# Fitting a nanobody to a Fis family transcriptional regulator

How can a binder cover greasy helical surfaces while satisfying the charged side chains around them? This site on a Fis family transcriptional regulator poses that problem. All structures and outcomes here are computed predictions, with no binding measured.

Target: MARTIPFARTNQAARARRSKTMPLPMPRAEVDRVCLQVHVALDAMRRGMGNVNAAQTLCQVMILTGLLAEAGYGDATFEQMRVAESVVSAAFDRGRDSNLWGLDDDGFRQIAAIVATYDYQMQLAPLAAIAEASDRLERFRAGESFDQLLRKRA

Starting nanobody: QVQLQESGGGLVQPGGSLRLSCAASGFDLSDYRVYWVRQAPEKGLEWVSTISSDTDPTYYKDSVKGRFTVSRDNAKNTLYLQMNSLKPEDAAQYYCAKDDFLVLFRGYFGSPFDYRGQGTQVTVSS

A model of the two together, with the target as the first chain:
Amino acid sequence: MARTIPFARTNQAARARRSKTMPLPMPRAEVDRVCLQVHVALDAMRRGMGNVNAAQTLCQVMILTGLLAEAGYGDATFEQMRVAESVVSAAFDRGRDSNLWGLDDDGFRQIAAIVATYDYQMQLAPLAAIAEASDRLERFRAGESFDQLLRKRA
Amino acid sequence: QVQLQESGGGLVQPGGSLRLSCAASGFDLSDYRVYWVRQAPEKGLEWVSTISSDTDPTYYKDSVKGRFTVSRDNAKNTLYLQMNSLKPEDAAQYYCAKDDFLVLFRGYFGSPFDYRGQGTQVTVSS
């Protein structure tokens, strides 16, 4: 299993759904845990010391950030996300071709801006909103709405 | 060093069968969720099935349910896609992809899928 998922692939969505009626943010200790994982991945990529798991973690975070921004939390724009997709695609191409996983200064700045939005979202978004975004991501990964999601975002 | 190699494609008649293989090197398939996807000339990338890193769950696109079966041979580090009752609409280049958030990220934004593997061609004609 790739160990790149900041939320862990456990019953995180189920726990968050059980607290759906709570408007409160995620507990601080959990915020610190998930955000640390993302910043470790970003730092490794910045320093050219990343790996496929670090790159995967950044992709997962960017999808979640986009979903939460669509729900009204944080101000990441669709244009920022499209630029980030291009940056990460190039990083995967280099990593797969040469086993060198990193971001240049410009790519780092683009991804770092989204990670900053993610930090904001994890600290301040209601736990229920985070749970719903996480559930949408997991259904997408399972293939249940893959084709629908692709068409919807075209 | 991480690689997936598709094989087993070919030409079959409608109603025929093929078994595709996806051999992995540089990592253990049992540790990852893996996708089978396909691309026909005038269509974008289409998801076909997902097999979990565990034995559950396995998911199939509705149009292939009951006809396609994914299986895993961990000793050979290989996935298989058994395709039965093939139809002309199943003709495509078939790819396997490891749990790769880049594929999901591209799909989320509707970006053209630039799949790096060669894939394996399935042709269905009378």

Numbering is sequential along each chain. Changes are always in the binder, and each mutant is compared with the baseline, the best design so far.

## 1. Ser30Glu and Ser52Asn

Problem: Are Ser30Glu and Ser52Asn a good or bad idea for binding?

Solution: A good idea: predicted affinity rises, and this mutant becomes the baseline. In CDR2, Ser52 has no steady partner, whereas Asn52 grazes target Ala142, against which binder Thr50 now packs. Position 30 makes no lasting contact either way. A closer CDR2 fit may explain the gain, though neither change is tested alone.

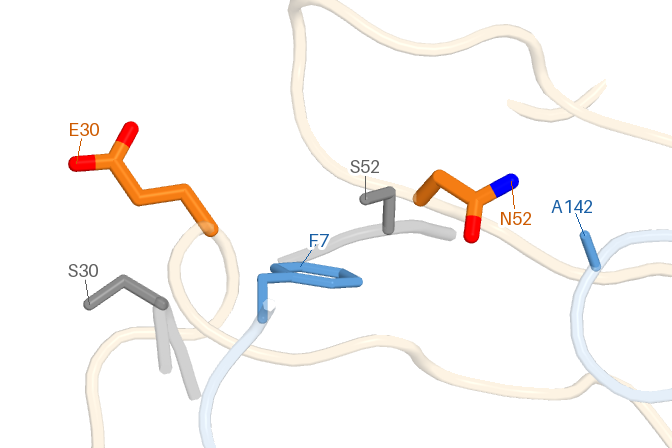
Ser52Asn and Ser30Glu with target Phe7 and Ala142, showing old side chains in gray, new in orange and target residues in blue. Each close-up shows one of several predicted models, with close polar atoms joined by dashes; some don't hold up in repeat predictions, and the text doesn't count them.

## 2. Asp99Asn and Arg106Leu

Problem: Compared with the baseline, do Asp99Asn and Arg106Leu improve binding?

Solution: No, predicted binding declines sharply. In the baseline's CDR3, Asp99 forms a salt bridge with target Arg141, and Arg106 hydrogen-bonds to target Ser89. The mutant cannot be placed reliably, so blaming the loss of these polar links is an inference.

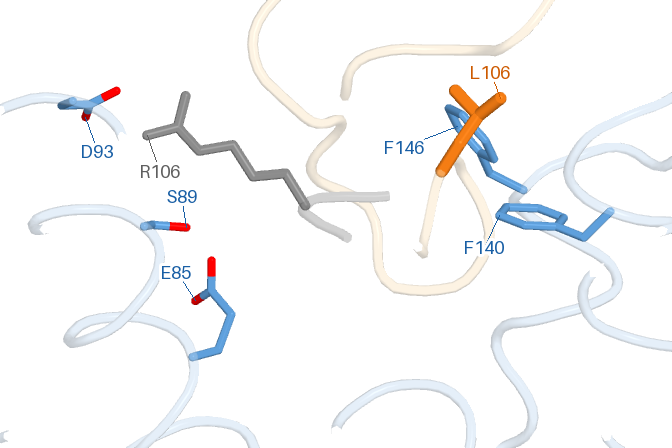
Arg106Leu overlaid on the baseline pose, with target Glu85, Ser89 and Asp93.

## 3. Tyr35Arg and Phe109Tyr

Problem: Do Tyr35Arg and Phe109Tyr reduce affinity?

Solution: Yes, predicted affinity falls greatly, and no dependable pose emerges. Binder Tyr35 hydrogen-bonds to the backbone of target Arg141, while Phe109 rests on target Phe78 and Met81. Arginine may bring charge repulsion, and tyrosine may push a hydroxyl into greasy surroundings.

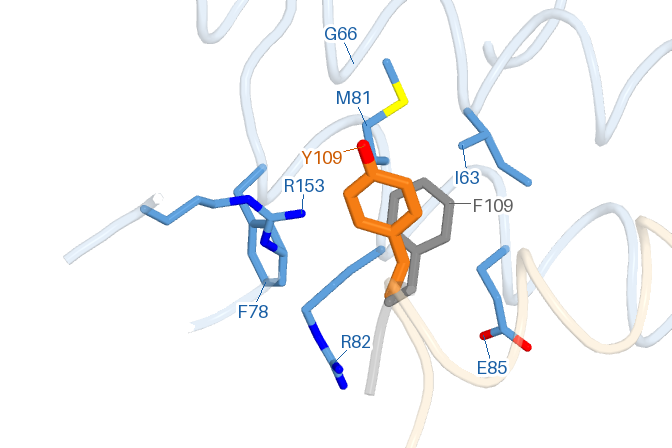
Phe109Tyr with target Phe78, Met81 and Glu85.

## 4. Tyr32Ile and Gly107Ile

Problem: If the baseline acquires Tyr32Ile and Gly107Ile, which way does binding move?

Solution: Strongly upward, the prediction says, and both changes carry forward. Gly107 in CDR3 only brushes target Phe146 and Leu150, whereas Ile107 packs against both. Binder Tyr35 also gains target Phe146, and binder Asp62 gains target Asp147. Position 32 has no steady contact, so covering the hydrophobic patch is the likelier cause.

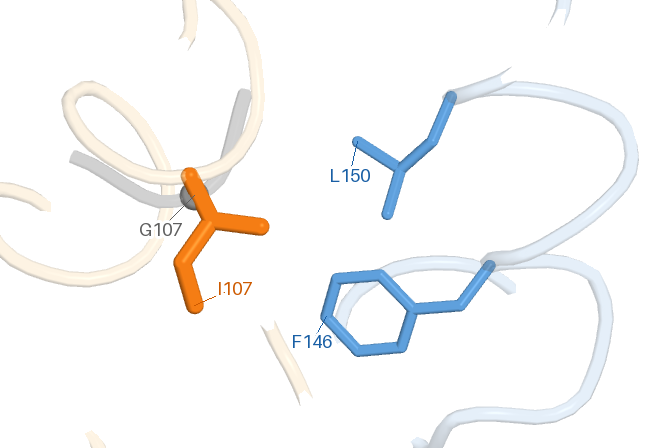
Gly107Ile with target Phe146 and Leu150.

## 5. Tyr59Phe and Phe101Leu

Problem: Is pairing Tyr59Phe with Phe101Leu a good or bad idea?

Solution: A bad idea; modelled binding drops. Binder position 59 keeps its packing against target Gly143 and Glu144. Leu101 retains the backbone hydrogen bond to target Gln56 but loses phenylalanine's contacts with target Thr4 and Cys59, suggesting that the ring fills this space better.

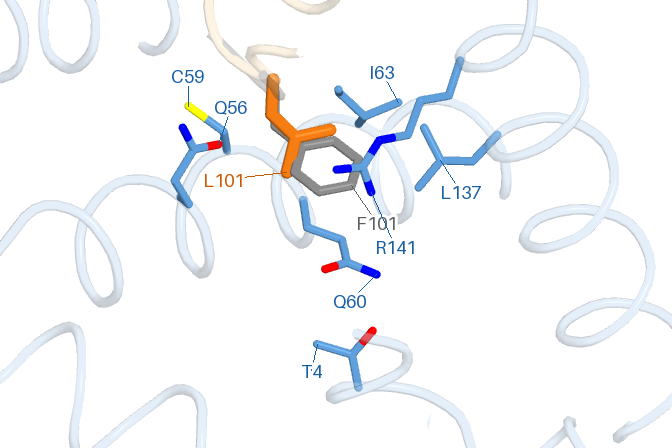
Phe101Leu with target Thr4, Gln56, Cys59 and Gln60.

## 6. Phe105Ile and Phe109Ala

Problem: Does the mutant with Phe105Ile and Phe109Ala bind better than the baseline?

Solution: No, computed binding declines steeply, leaving the pose uncertain. Binder Phe105 nestles among target residues including Cys59, Met62, Ile63 and Met81, while Phe109 covers target Phe78 and Met81. Shrinking both rings probably leaves this hydrophobic surface underfilled.

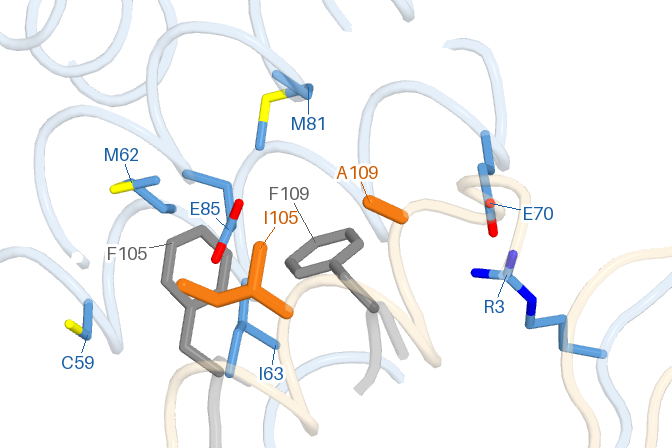
Phe105Ile and Phe109Ala with target Met62, Ile63 and Met81.

## 7. Leu102Pro and Leu104Gly

Problem: Do Leu102Pro and Leu104Gly lower affinity?

Solution: Yes, expected affinity is far lower, with no trustworthy placement. In the baseline, Leu102 meets target Cys59, Val88 and Phe92, and Leu104 meets target Phe140 and Arg141. Proline restricts the backbone and glycine removes a side chain, so both loop shape and packing may suffer.

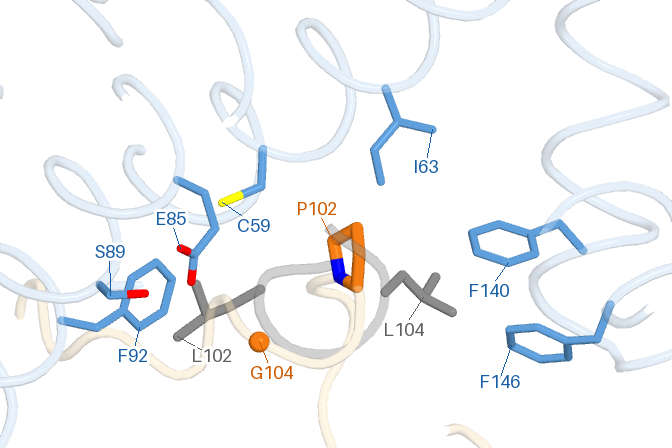
Leu102Pro and Leu104Gly overlaid on the baseline pose, with target Cys59, Phe92 and Phe140.

## 8. Leu102Phe and Ile107Gly

Problem: Suppose the baseline takes on Leu102Phe and Ile107Gly: where does binding go?

Solution: Far downward, by prediction. Binder Phe102 still reaches target Cys59 and Phe92, but Gly107 gives up isoleucine's packing against target Phe146 and Leu150. Hydrogen bonds to target Ala142 and Asp147 also disappear. Uncovering the patch plausibly hurts, although the bulkier Phe102 may contribute.

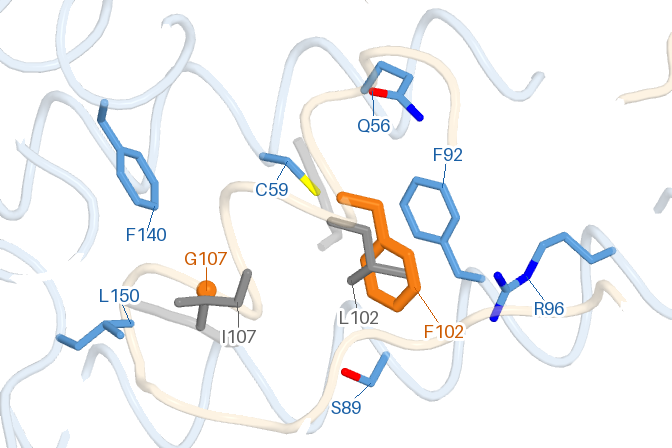
Leu102Phe and Ile107Gly with target Cys59, Phe92 and Leu150.

## 9. Ile32Tyr and Phe113Asp

Problem: Ile32Tyr with Phe113Asp: good idea or bad?

Solution: Good; predicted affinity rises, making this the baseline. Position 32 regains tyrosine, still without a steady partner. Phe113 in CDR3 skims target Glu85, and Asp113 puts a like charge beside it, which is normally unfavorable. Binder Asp100 gains a hydrogen bond to target Gln56, but other contacts vanish, and the interface does not clearly explain the improvement.

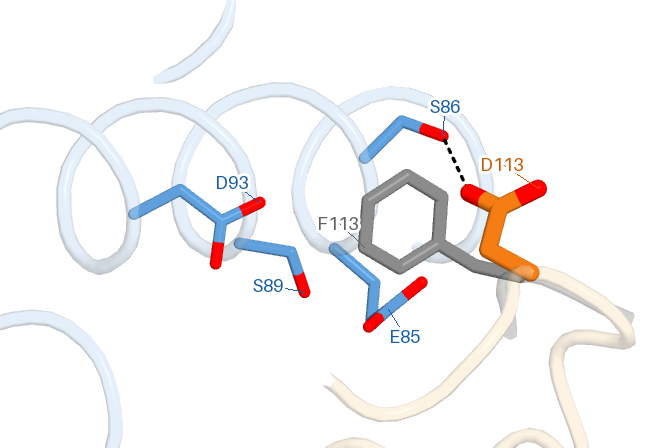
Phe113Asp with target Glu85, Ser86 and Ser89.

## 10. Asp100Tyr and Tyr108Gln

Problem: Is binding improved over the baseline by Asp100Tyr and Tyr108Gln?

Solution: No, modelled binding is much weaker, and the pose is unresolved. Binder Asp100 pairs with target Arg96 and hydrogen-bonds to target Gln56. Binder Tyr108 lies against target Leu67, Phe140 and Leu149 while hydrogen-bonding to target Glu70. Losing the charge, the ring or both could be responsible.

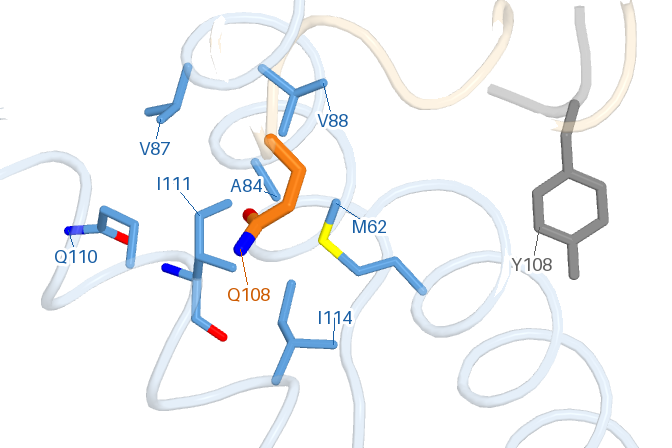
Tyr108Gln overlaid on the baseline pose, with target Met62, Ala84 and Val88.

## 11. Thr50His and Leu102Glu

Problem: Do Thr50His and Leu102Glu weaken affinity?

Solution: Yes, severely in the prediction. Binder Glu102 gains a salt bridge to target Arg96 but loses leucine's packing with target Cys59 and Ser89. Where Thr50 sits against target Ala142 and Gly143, His50 only grazes the alanine. The binder shifts, and the new charge pair apparently cannot offset the poorer fit.

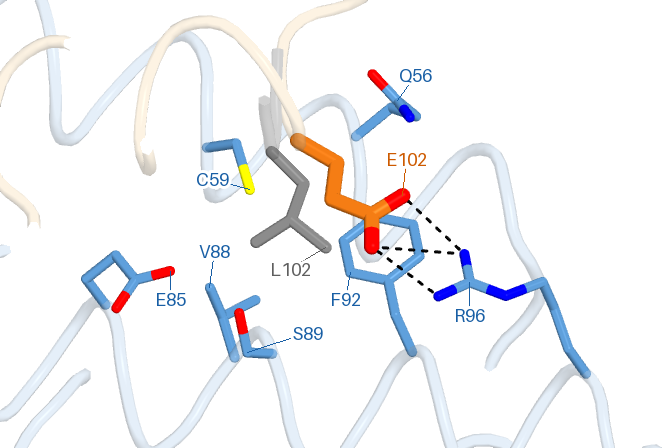
Leu102Glu with target Cys59, Phe92 and Arg96.

## 12. Thr50Tyr and Phe109Trp

Problem: With Thr50Tyr and Phe109Trp added, which direction does binding take?

Solution: Steeply downward, as computed. Binder Trp109 keeps target Phe78 and Met81 and adds Ile63 and Gly66, but Tyr50 loses threonine's packing against target Ala142 and Gly143. The pose moves, and binder Tyr35 loses its hydrogen bond to target Arg141. Either larger side chain may crowd the interface.

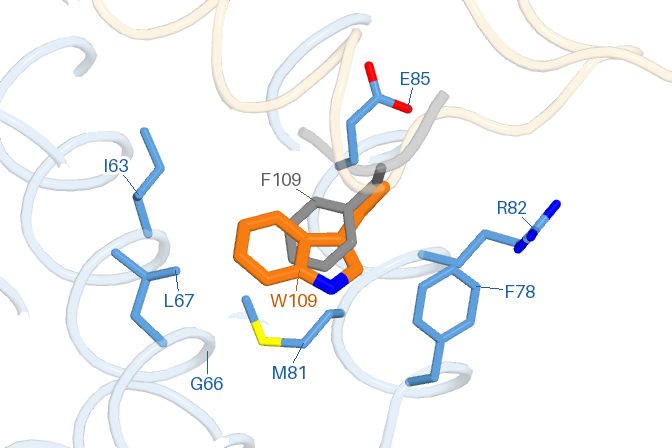
Phe109Trp with target Ile63, Gly66, Phe78 and Met81.

## 13. Phe101Met and Ser111Arg

Problem: Are Phe101Met and Ser111Arg good or bad for binding?

Solution: Bad; predicted binding drops. Binder Met101 reaches target Leu137 but loses packing with target Cys59 and Arg141 and the backbone hydrogen bond to target Gln56. Arg111 replaces serine's hydrogen bond to target Glu85 with a salt bridge, while binder Asp100 loses its bridge to target Arg96. The losses seem to outweigh the gains.

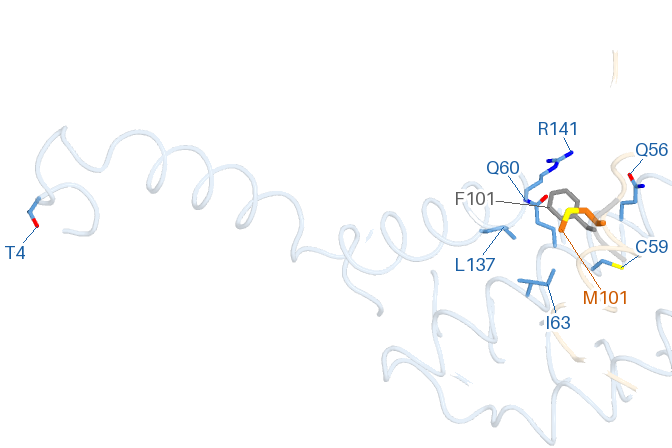
Phe101Met with target Gln56, Cys59, Leu137 and Arg141.

## 14. Arg33Tyr and Phe101Asn

Problem: Relative to the baseline, do Arg33Tyr and Phe101Asn strengthen binding?

Solution: No, expected binding declines. In CDR1, Tyr33 removes a like charge near target Arg141 but also a hydrogen bond to its backbone. Binder Asn101 adds hydrogen bonds to target Gln56 and Arg141, yet stops packing against the latter. Polar bonds may be a poor substitute for burying a ring here.

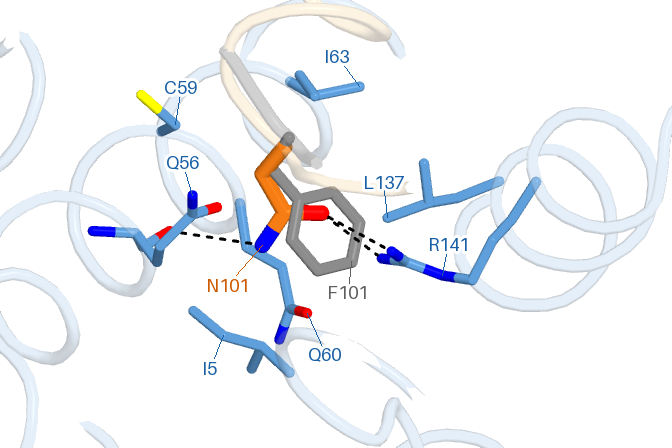
Phe101Asn with target Gln56, Gln60 and Arg141.

## 15. Asp99Gly and Ile107Gly

Problem: Is affinity reduced by Asp99Gly and Ile107Gly?

Solution: Yes, computed affinity plunges, and no convincing pose remains. Glycines can supply neither Asp99's salt bridge to target Arg141 nor Ile107's packing against target Phe140, Phe146 and Leu150. They may also make CDR3 too flexible.

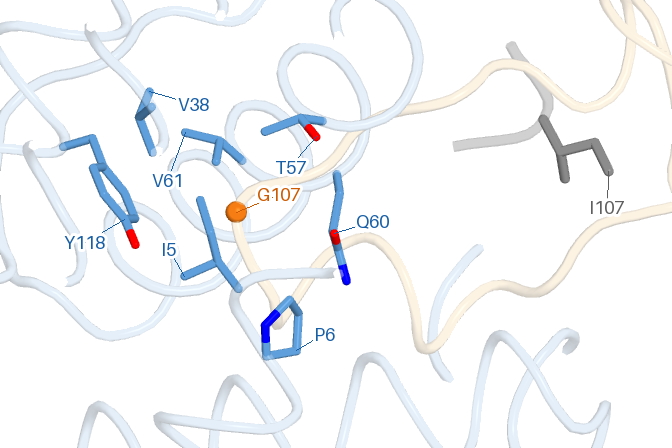
Ile107Gly overlaid on the baseline pose, with target Thr57, Gln60 and Val61.

## 16. Arg33Tyr and Asp99Leu

Problem: If the baseline receives Arg33Tyr and Asp99Leu, how does binding move?

Solution: Sharply downward, by prediction. Binder Leu99 touches target Arg141 without aspartate's charge pairing, and Tyr33 lacks arginine's hydrogen bond to that residue. The binder shifts, losing CDR2 contacts with target Ala142 and Gly143. Arg33Tyr also occurs in the milder mutant 14, which casts suspicion on the missing salt bridge.

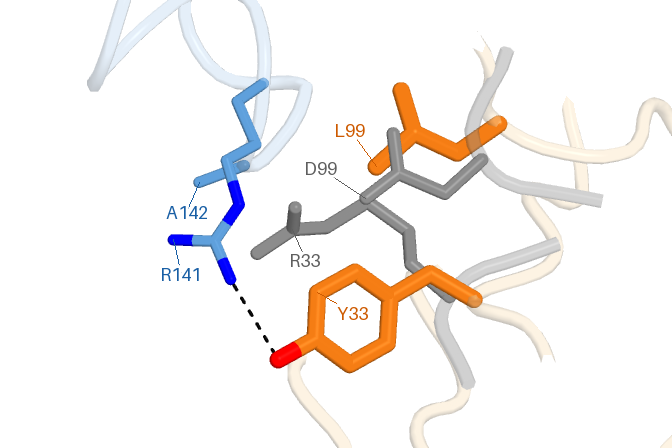
Arg33Tyr and Asp99Leu with target Arg141 and Ala142.

## What this target wants

The best design is mutant 9, predicted to bind far better than the start, with moderate confidence in its interface. It carries Ser30Glu, Ser52Asn, Gly107Ile and Phe113Asp.

Final sequence: QVQLQESGGGLVQPGGSLRLSCAASGFDLEDYRVYWVRQAPEKGLEWVSTINSDTDPTYYKDSVKGRFTVSRDNAKNTLYLQMNSLKPEDAAQYYCAKDDFLVLFRIYFGSPDDYRGQGTQVTVSS

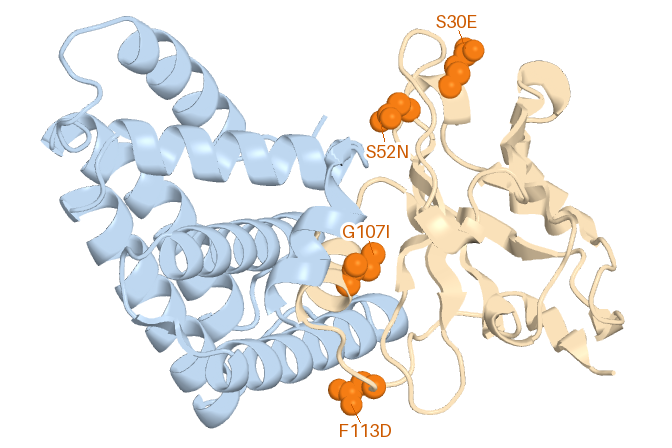
The final complex, with the target pale blue, the binder pale orange and side chains differing from the start as orange spheres.

The predictions favor a hydrophobic CDR3 against the target's helices: phenylalanines at 101, 105 and 109, leucines at 102 and 104, and Ile107 over target Phe146 and Leu150. Around these, they favor matched polar groups, with binder Asp99 and Tyr35 engaging target Arg141, Asp100 meeting target Arg96, and Tyr108 reaching target Glu70. Compact Thr50 and Asn52 appear to suit the surface around target Ala142.

The predictions disfavor neutralizing the binder's Asp99 or Asp100, shrinking its hydrophobic side chains, putting charge at 35 or 102, and adding bulk at 50 or 109. Because the changes come in pairs, each preference for a single position remains an inference.